Mutating a nanobody against a pentatricopeptide repeat protein

The target is the pentatricopeptide repeat-containing protein At1g12620-like, from Euphorbiaceae.

Target sequence, possibly a single domain: MACANKGNLDEALTLFKAMEKSRLKVNCVSYNILINGMCRAGRLTDAKELFSRLFEKGLQPDVYTYSIIIKGLCNEGLLDEAYKVFRGMEECGCLPNGCCYNVIIQGFLRHKDIPEATLLIDEMVDKGFSADATTFELGL

Starting nanobody, numbered sequentially along the chain: EVKLVESGGGLVQPGGSLRLSCAASGSSDSLSVMGWYRQTPGKQRDLVADITRLGIIRYGDSVKGRFTISRDNTKNTVYLQMNSLKPEDTAVYYCYGIDVALTQYWGQGTQVTVSS

A model of the two together, with the target as the first chain:
Amino acid sequence: MACANKGNLDEALTLFKAMEKSRLKVNCVSYNILINGMCRAGRLTDAKELFSRLFEKGLQPDVYTYSIIIKGLCNEGLLDEAYKVFRGMEECGCLPNGCCYNVIIQGFLRHKDIPEATLLIDEMVDKGFSADATTFELGL
Amino acid sequence: EVKLVESGGGLVQPGGSLRLSCAASGSSDSLSVMGWYRQTPGKQRDLVADITRLGIIRYGDSVKGRFTISRDNTKNTVYLQMNSLKPEDTAVYYCYGIDVALTQYWGQGTQVTVSS
Repeated sequence: MACANKGNLDEALTLFKAMEKSRLKVNCVSYNILINGMCRAGRLTDAKELFSRLFEKGLQPDVYTYSIIIKGLCNEGLLDEAYKVFRGMEECGCLPNGCCYNVIIQGFLRHKDIPEATLLIDEMVDKGFSADATTFELGL
Repeated sequence: EVKLVESGGGLVQPGGSLRLSCAASGSSDSLSVMGWYRQTPGKQRDLVADITRLGIIRYGDSVKGRFTISRDNTKNTVYLQMNSLKPEDTAVYYCYGIDVALTQYWGQGTQVTVSS
């Protein structure tokens, strides 16, 4: 389950669903592995369904869960959705960390949305976080 | 299930004003972001404005300075004040919301027409 590509993801999902139907408890880490695999494979619809199922099972997404969804959305050019996920983190009791800020800022910079990226950079610095090397390079 | 109901659309002359509202019902406490998109025939829905529960606002480039979004969390209602309306603002305006589980909700849309 930790390393899945497009050919293996349906098998991993099938095994995951079997684990859910058994009395085995599935945790946030298991969801994160599948969600990340779906995002890396460009299967965002499946990733969002798994994210929703995490809530249905009474689990809470962690900062890593949000970061991989945001990165996946940015990579597909879905900046509006990435922004909404980023803003929703705090509503779920999960404060964005420096990694989360850099991920979404990089997404906006790569897609040339400089005004929004600038606002997010200002917010990041105001919260005490710093741009990483990639963010600095993209901002040049 | 969350349900979004828009109101306030209509026909207005260039330079005029309209105020849209959108009330959320159901498990509406779960909506982290609310706002509006608009769509003209044959085009994708474009962001007009959105606002978080904490009051963080985003505007589309074409409406900055003319439109004002606000939110009343006690009524689970979002408002869009549209001033200095232009013919290019003519579109169907859709209320939008997203909950903590990333489920997206859309209203049925309200027509705004700016014409002489």

Nothing here is measured in a lab: a prediction model computes each structure, and its rating of the interface decides each outcome.

Problem: What does I98V do in the binder's CDR3?

Solution: It is predicted to be neutral, and the starting design remains the parent. Both side chains rest against target Lys84, so isoleucine's extra carbon seems to add little.

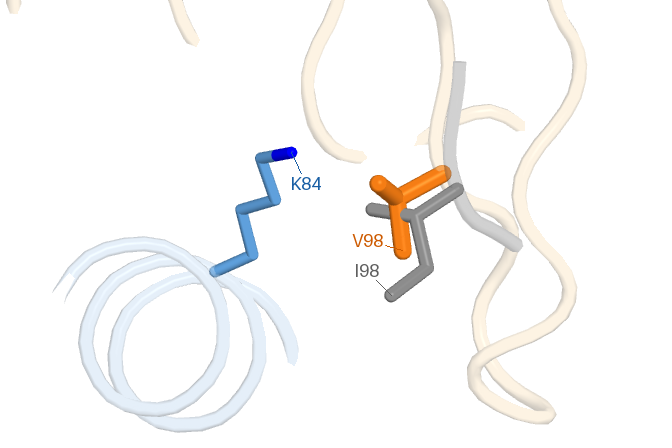
I98V beside target Lys84, with the old side chain gray, the new one orange and target residues blue. Throughout, dashed lines are the polar contacts of just the one model drawn; the text counts only contacts that most of the models share.

Problem: How does A101L, also in CDR3, fare?

Solution: Predicted affinity falls, so alanine stays. Binder Ala101 only grazes target Phe51, Ser52 and Phe55, and with leucine the model cannot place the nanobody reliably. There may be too little room for the larger side chain.

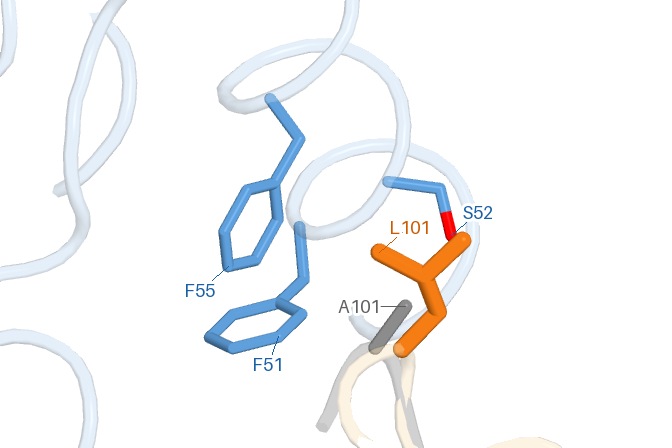
A101L with target Phe51, Ser52 and Phe55.

Problem: What follows from R58M in CDR2?

Solution: The mutation is predicted to be deleterious and is dropped. Binder Arg58 forms a salt bridge with target Asp80 and lies against Tyr83, whereas the variant has no dependable pose. Methionine is long but uncharged, which suggests that the charge matters.

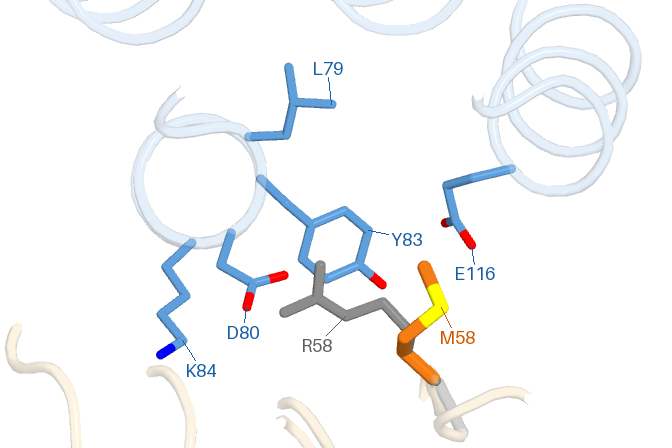
R58M, overlaid on the parent's pose, with target Asp80, Tyr83 and Lys84.

Problem: What is the effect of L54R in CDR2?

Solution: Predicted affinity rises, and this variant becomes the parent. Leucine scarcely reaches target Glu90 and Glu91, while arginine forms a salt bridge with Glu90. A positive side chain plausibly suits this acidic patch.

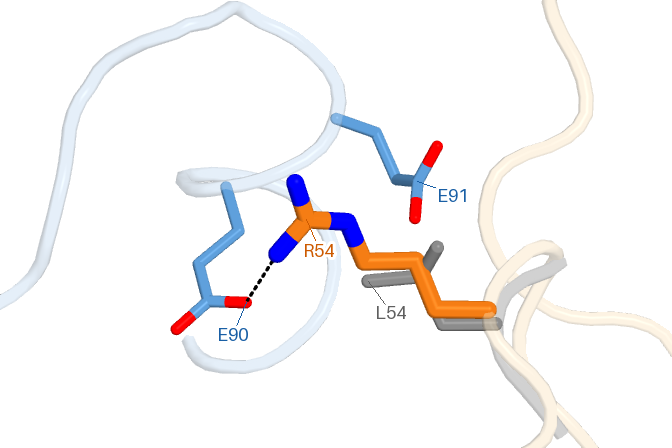
L54R with target Glu90 and Glu91.

Problem: What happens when CDR2 takes R53S/R54S/R58Y?

Solution: The variant is far inferior by the score and is discarded. The parent's arginines pair with target Glu91, Glu90 and Asp80, respectively, and without them no convincing complex emerges. Lost charge pairing is a likely cause, though each mutation's share is unknown.

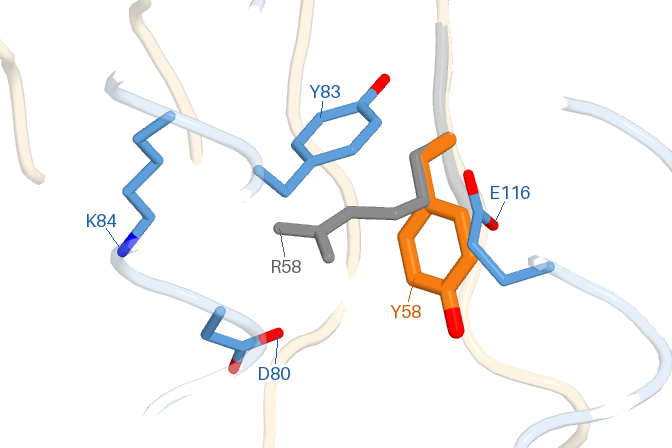
R58Y, overlaid on the parent's pose, with target Asp80, Tyr83, Lys84 and Glu116.

Problem: How does I98F in CDR3 compare with the parent?

Solution: The modelled interface improves, and the mutation is kept. Phenylalanine retains the contact with target Lys84 and extends to Val85. Its broader nonpolar surface apparently outweighs the packing that binder Val100 and Ala101 lose against target Phe55.

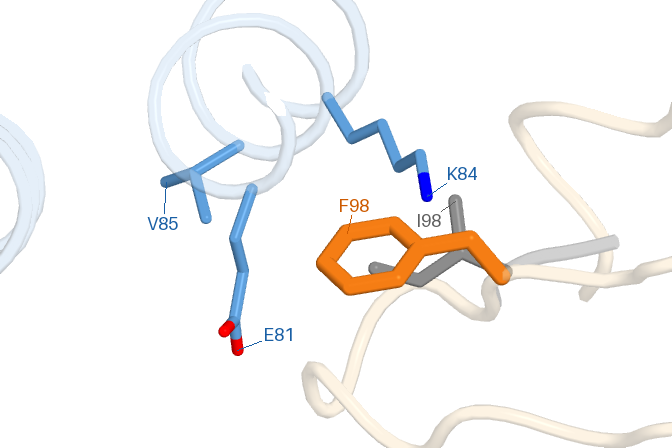
I98F with target Glu81, Lys84 and Val85.

Problem: What does I56V do in CDR2?

Solution: It is predicted to be tolerated, and the parent stands. Valine leans on target Arg87 as isoleucine does. The salt bridge from binder Arg54 to target Glu90 disappears without evident cost, so that bridge may not fully explain the earlier gain.

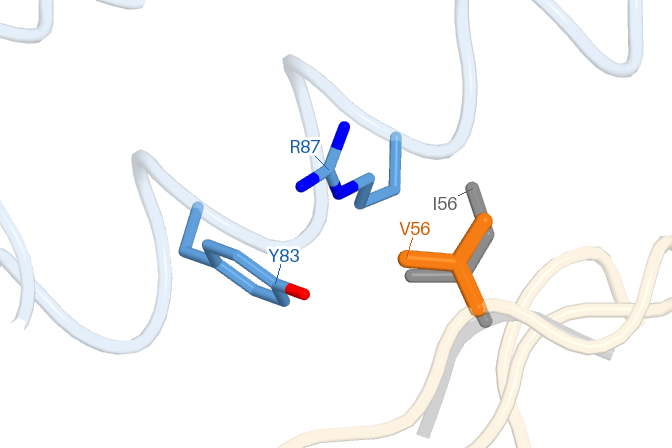
I56V with target Tyr83 and Arg87.

Problem: What comes of R53K in CDR2?

Solution: Predicted affinity holds about level, and arginine stays. In this parent, binder Arg53 only brushes target Glu91. Lysine sits more closely against it and carries the same charge, which may make the two interchangeable.

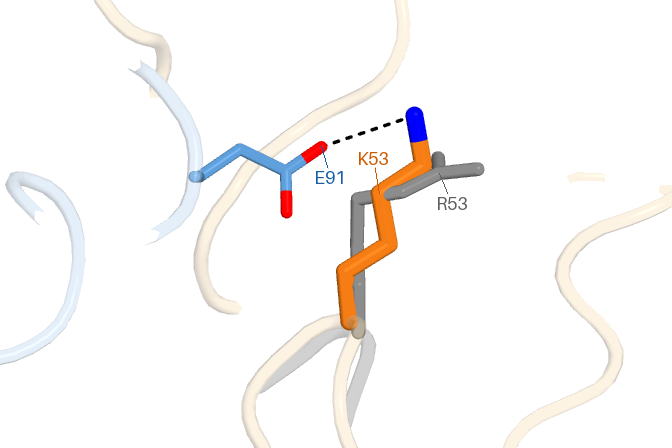
R53K with target Glu91.

Problem: How does S32Y in CDR1 fare?

Solution: The modelled interface deteriorates, so tyrosine is rejected. Serine contacts target Glu91, and tyrosine adds Gly88 and Cys92. The contacts do not explain the decline, although the ring may be too bulky here.

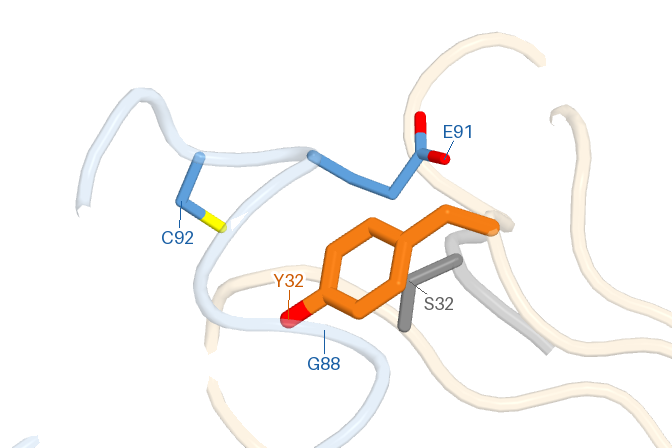
S32Y with target Gly88, Glu91 and Cys92.

Problem: What is the effect of R53K/R54Y in CDR2?

Solution: Predicted affinity falls sharply, and the parent is retained. Binder Lys53 gains a salt bridge to target Glu91. Binder Tyr54 still lies against target Glu90 and Glu91, but lacks arginine's salt bridge to the former and backbone hydrogen bond to the latter. Since R53K alone is neutral, R54Y or the combination is probably responsible.

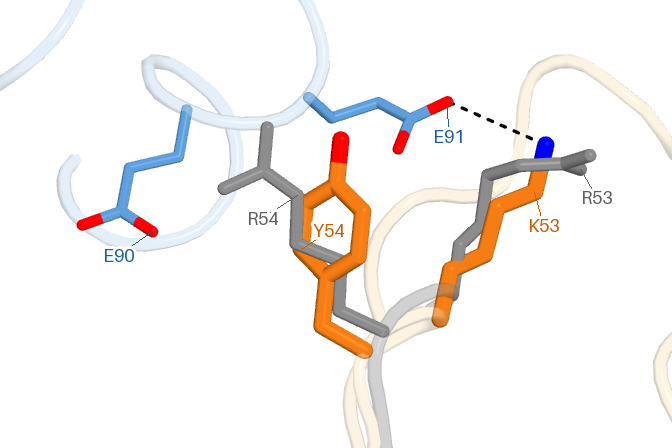
R53K/R54Y with target Glu90 and Glu91.

Problem: What happens with S32V/V33L/Q104Y, spanning CDR1 and CDR3?

Solution: The set is predicted to be beneficial and is carried forward. Binder Val32 adds target Gly88 to its Glu91 contact, and binder Leu33 settles against target Lys84. Where glutamine only skims target Glu81 and Lys84, tyrosine packs against both and hydrogen-bonds to Lys84. Binder Thr52 also gains a hydrogen bond to target Glu91. Snugger packing may be the reason, but no single mutation can be credited.

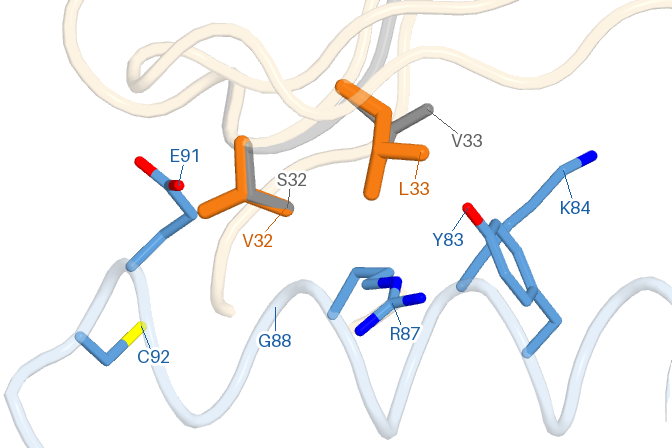
S32V/V33L with target Lys84, Arg87, Gly88 and Glu91.

Problem: What does I57T/V100I, in CDR2 and CDR3, do?

Solution: This variant is superior by the score and becomes the parent. Binder Val100 touches target Cys92, while isoleucine also reaches Phe55, Tyr66 and Gly88, a largely nonpolar patch. Binder Thr57 comes just within reach of target Tyr83, where isoleucine has no steady contact. Backbone hydrogen bonds appear from binder Arg53 and Ala101 to target Glu91 and Ser52, respectively. Either mutation could be responsible.

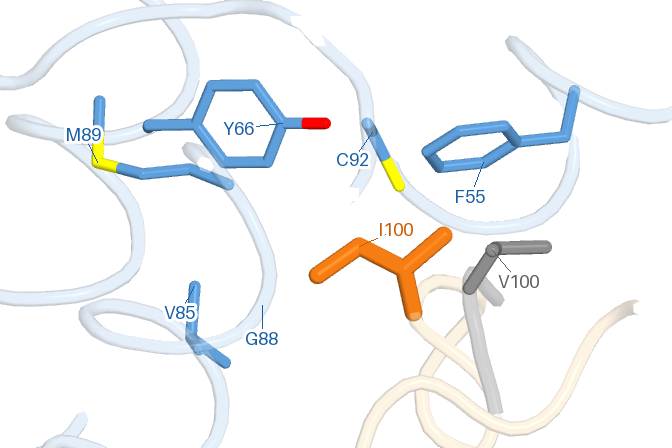
V100I with target Phe55, Tyr66, Gly88 and Cys92.

Problem: How does I56Y/Y104N, in CDR2 and CDR3, compare?

Solution: The pair is predicted to be damaging and is dropped. Binder Tyr56 keeps the contact with target Arg87, but the short asparagine gives up the ring's packing against target Glu81 and Lys84. That loss is a plausible cause, though I56Y may contribute.

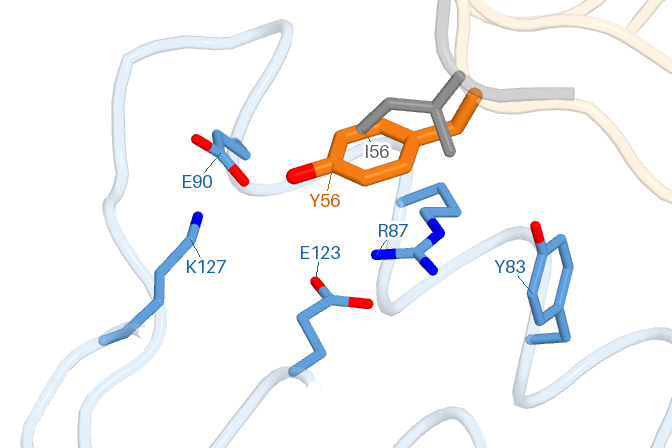
I56Y with target Tyr83, Arg87 and Glu90.

Problem: What follows from R58S/F98V/L102P, across CDR2 and CDR3?

Solution: Predicted affinity falls steeply, leaving the parent in place. The model finds no trustworthy pose. The mutations remove the arginine paired with target Asp80, the ring on target Lys84 and Val85, and the leucine against target Lys48 and Phe51. Any of these losses could matter, and proline may also distort the loop.

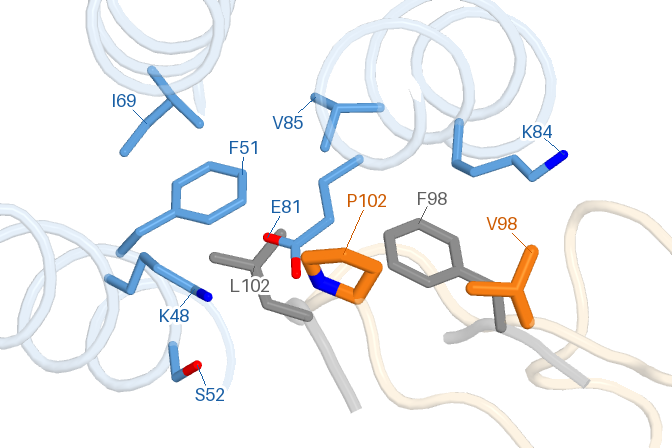
F98V/L102P with target Lys48, Phe51, Lys84 and Val85.

Problem: What comes of T52Y/R58Q/A101K, in the same loops?

Solution: The modelled interface deteriorates greatly, and none is kept. Binder Tyr52 loses threonine's hydrogen bond to target Glu91, binder Gln58 the salt bridge to target Asp80, and binder Lys101 the backbone hydrogen bond to target Ser52. Framework Tyr37 also stops hydrogen-bonding to target Asp80 and Lys84. The cost probably reflects this broad loss of polar contacts.

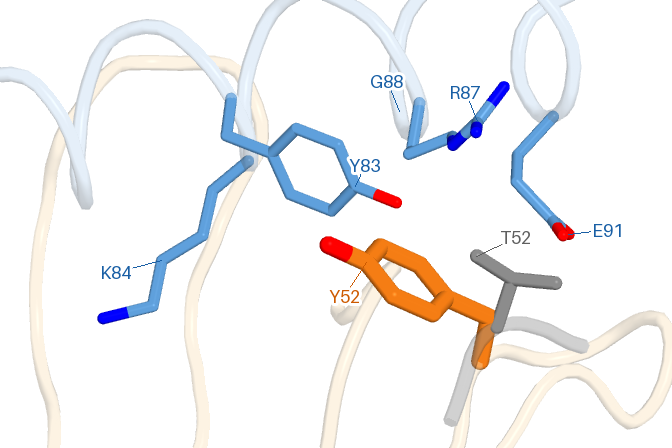
T52Y with target Arg87, Gly88 and Glu91.

Problem: What is the effect of D50I in CDR2?

Solution: It is predicted to be strongly deleterious, so aspartate stays. Binder Asp50 hardly meets target Tyr83 and Lys84. Isoleucine packs against Tyr83, while binder Arg53 loses its backbone hydrogen bond to target Glu91. These changes do not readily explain so large a drop, though aspartate may balance the nearby positive charges of target Lys84 and binder Arg58.

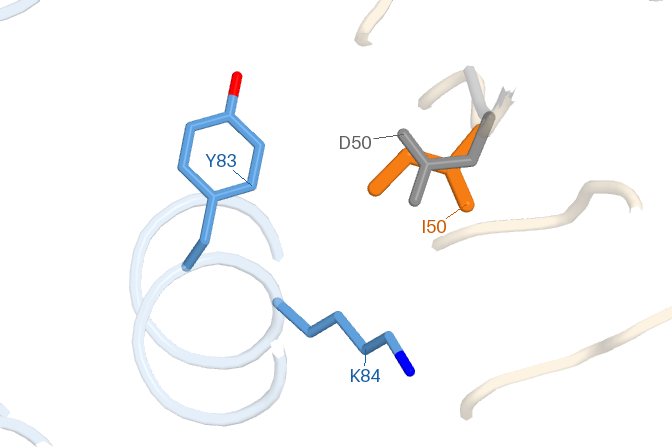
D50I with target Tyr83 and Lys84.

Problem: How does V32P/Y96F/L102T, in CDR1 and CDR3, fare?

Solution: It is much inferior by the score and is set aside. Proline loosens valine's contact with target Gly88 and Glu91, threonine keeps target Phe51 but loses Lys48, and phenylalanine stays against target Lys84. Binder Tyr37 also loses its hydrogen bond to that lysine. Poorer packing may be the cause, with no one mutation singled out.

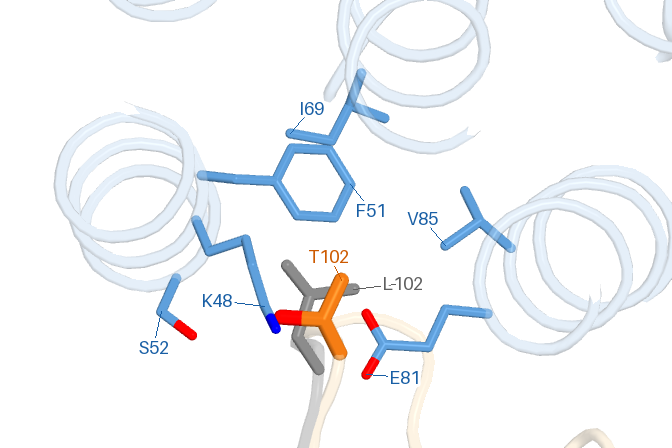
L102T with target Lys48, Phe51 and Val85.

Problem: What does I100R do in CDR3?

Solution: It is predicted to be neutral, and isoleucine remains. Arginine keeps target Phe55 but gives up Tyr66, Gly88 and Cys92, and binder Ala101 loses its hold on target Ser52 and Phe55. Binder Phe98 gains packing against target Glu81, yet the contacts leave this tolerance largely unexplained.

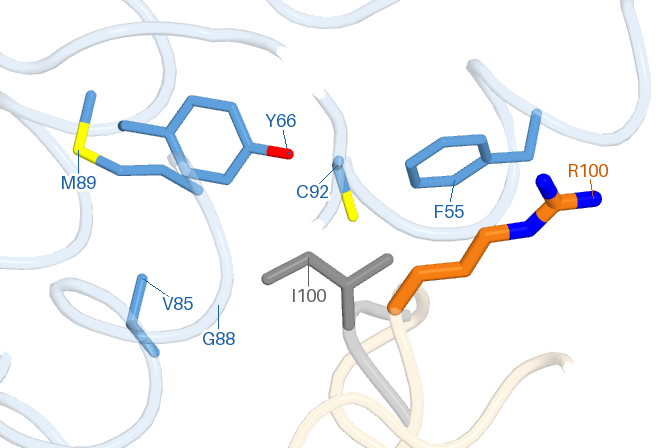
I100R with target Phe55, Tyr66, Gly88 and Cys92.

The best design carries S32V/V33L/L54R/I57T/I98F/V100I/Q104Y. It is far superior to the start by the score, and its interface is predicted with confidence.

Final sequence: EVKLVESGGGLVQPGGSLRLSCAASGSSDSLVLMGWYRQTPGKQRDLVADITRRGITRYGDSVKGRFTISRDNTKNTVYLQMNSLKPEDTAVYYCYGFDIALTYYWGQGTQVTVSS

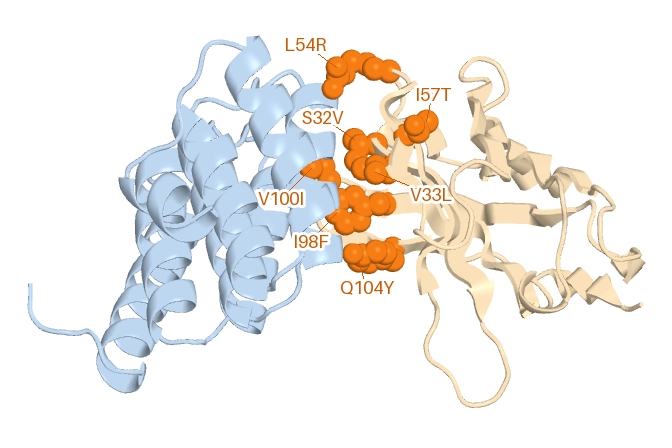
The final complex, with the target pale blue, the binder pale orange and side chains that differ from the start as orange spheres.

On this helical target, the predictions favor positive side chains facing the acidic patches: binder Arg58 at target Asp80, binder Arg54 at target Glu90 and Glu91, and arginine or lysine at binder position 53. They also favor keeping binder Asp50, despite its faint contacts. The best design retains hydrogen bonds from binder Tyr37 and Thr52, though neither is tested alone.

Around target Lys84, the predictions favor aromatic and nonpolar packing, most clearly from binder Phe98. Binder Leu33 and Tyr104 are supported only as a set with Val32. Toward target Phe51 and Phe55, the favored CDR3 has a small Ala101 and a nonpolar Leu102, while position 100 accepts isoleucine or arginine. Binder position 56, against target Arg87, takes isoleucine or valine.

The predictions argue against removing the binder's charges at 50, 54 or 58, and against tyrosine at 32 or leucine at 101, where added bulk lowers predicted affinity.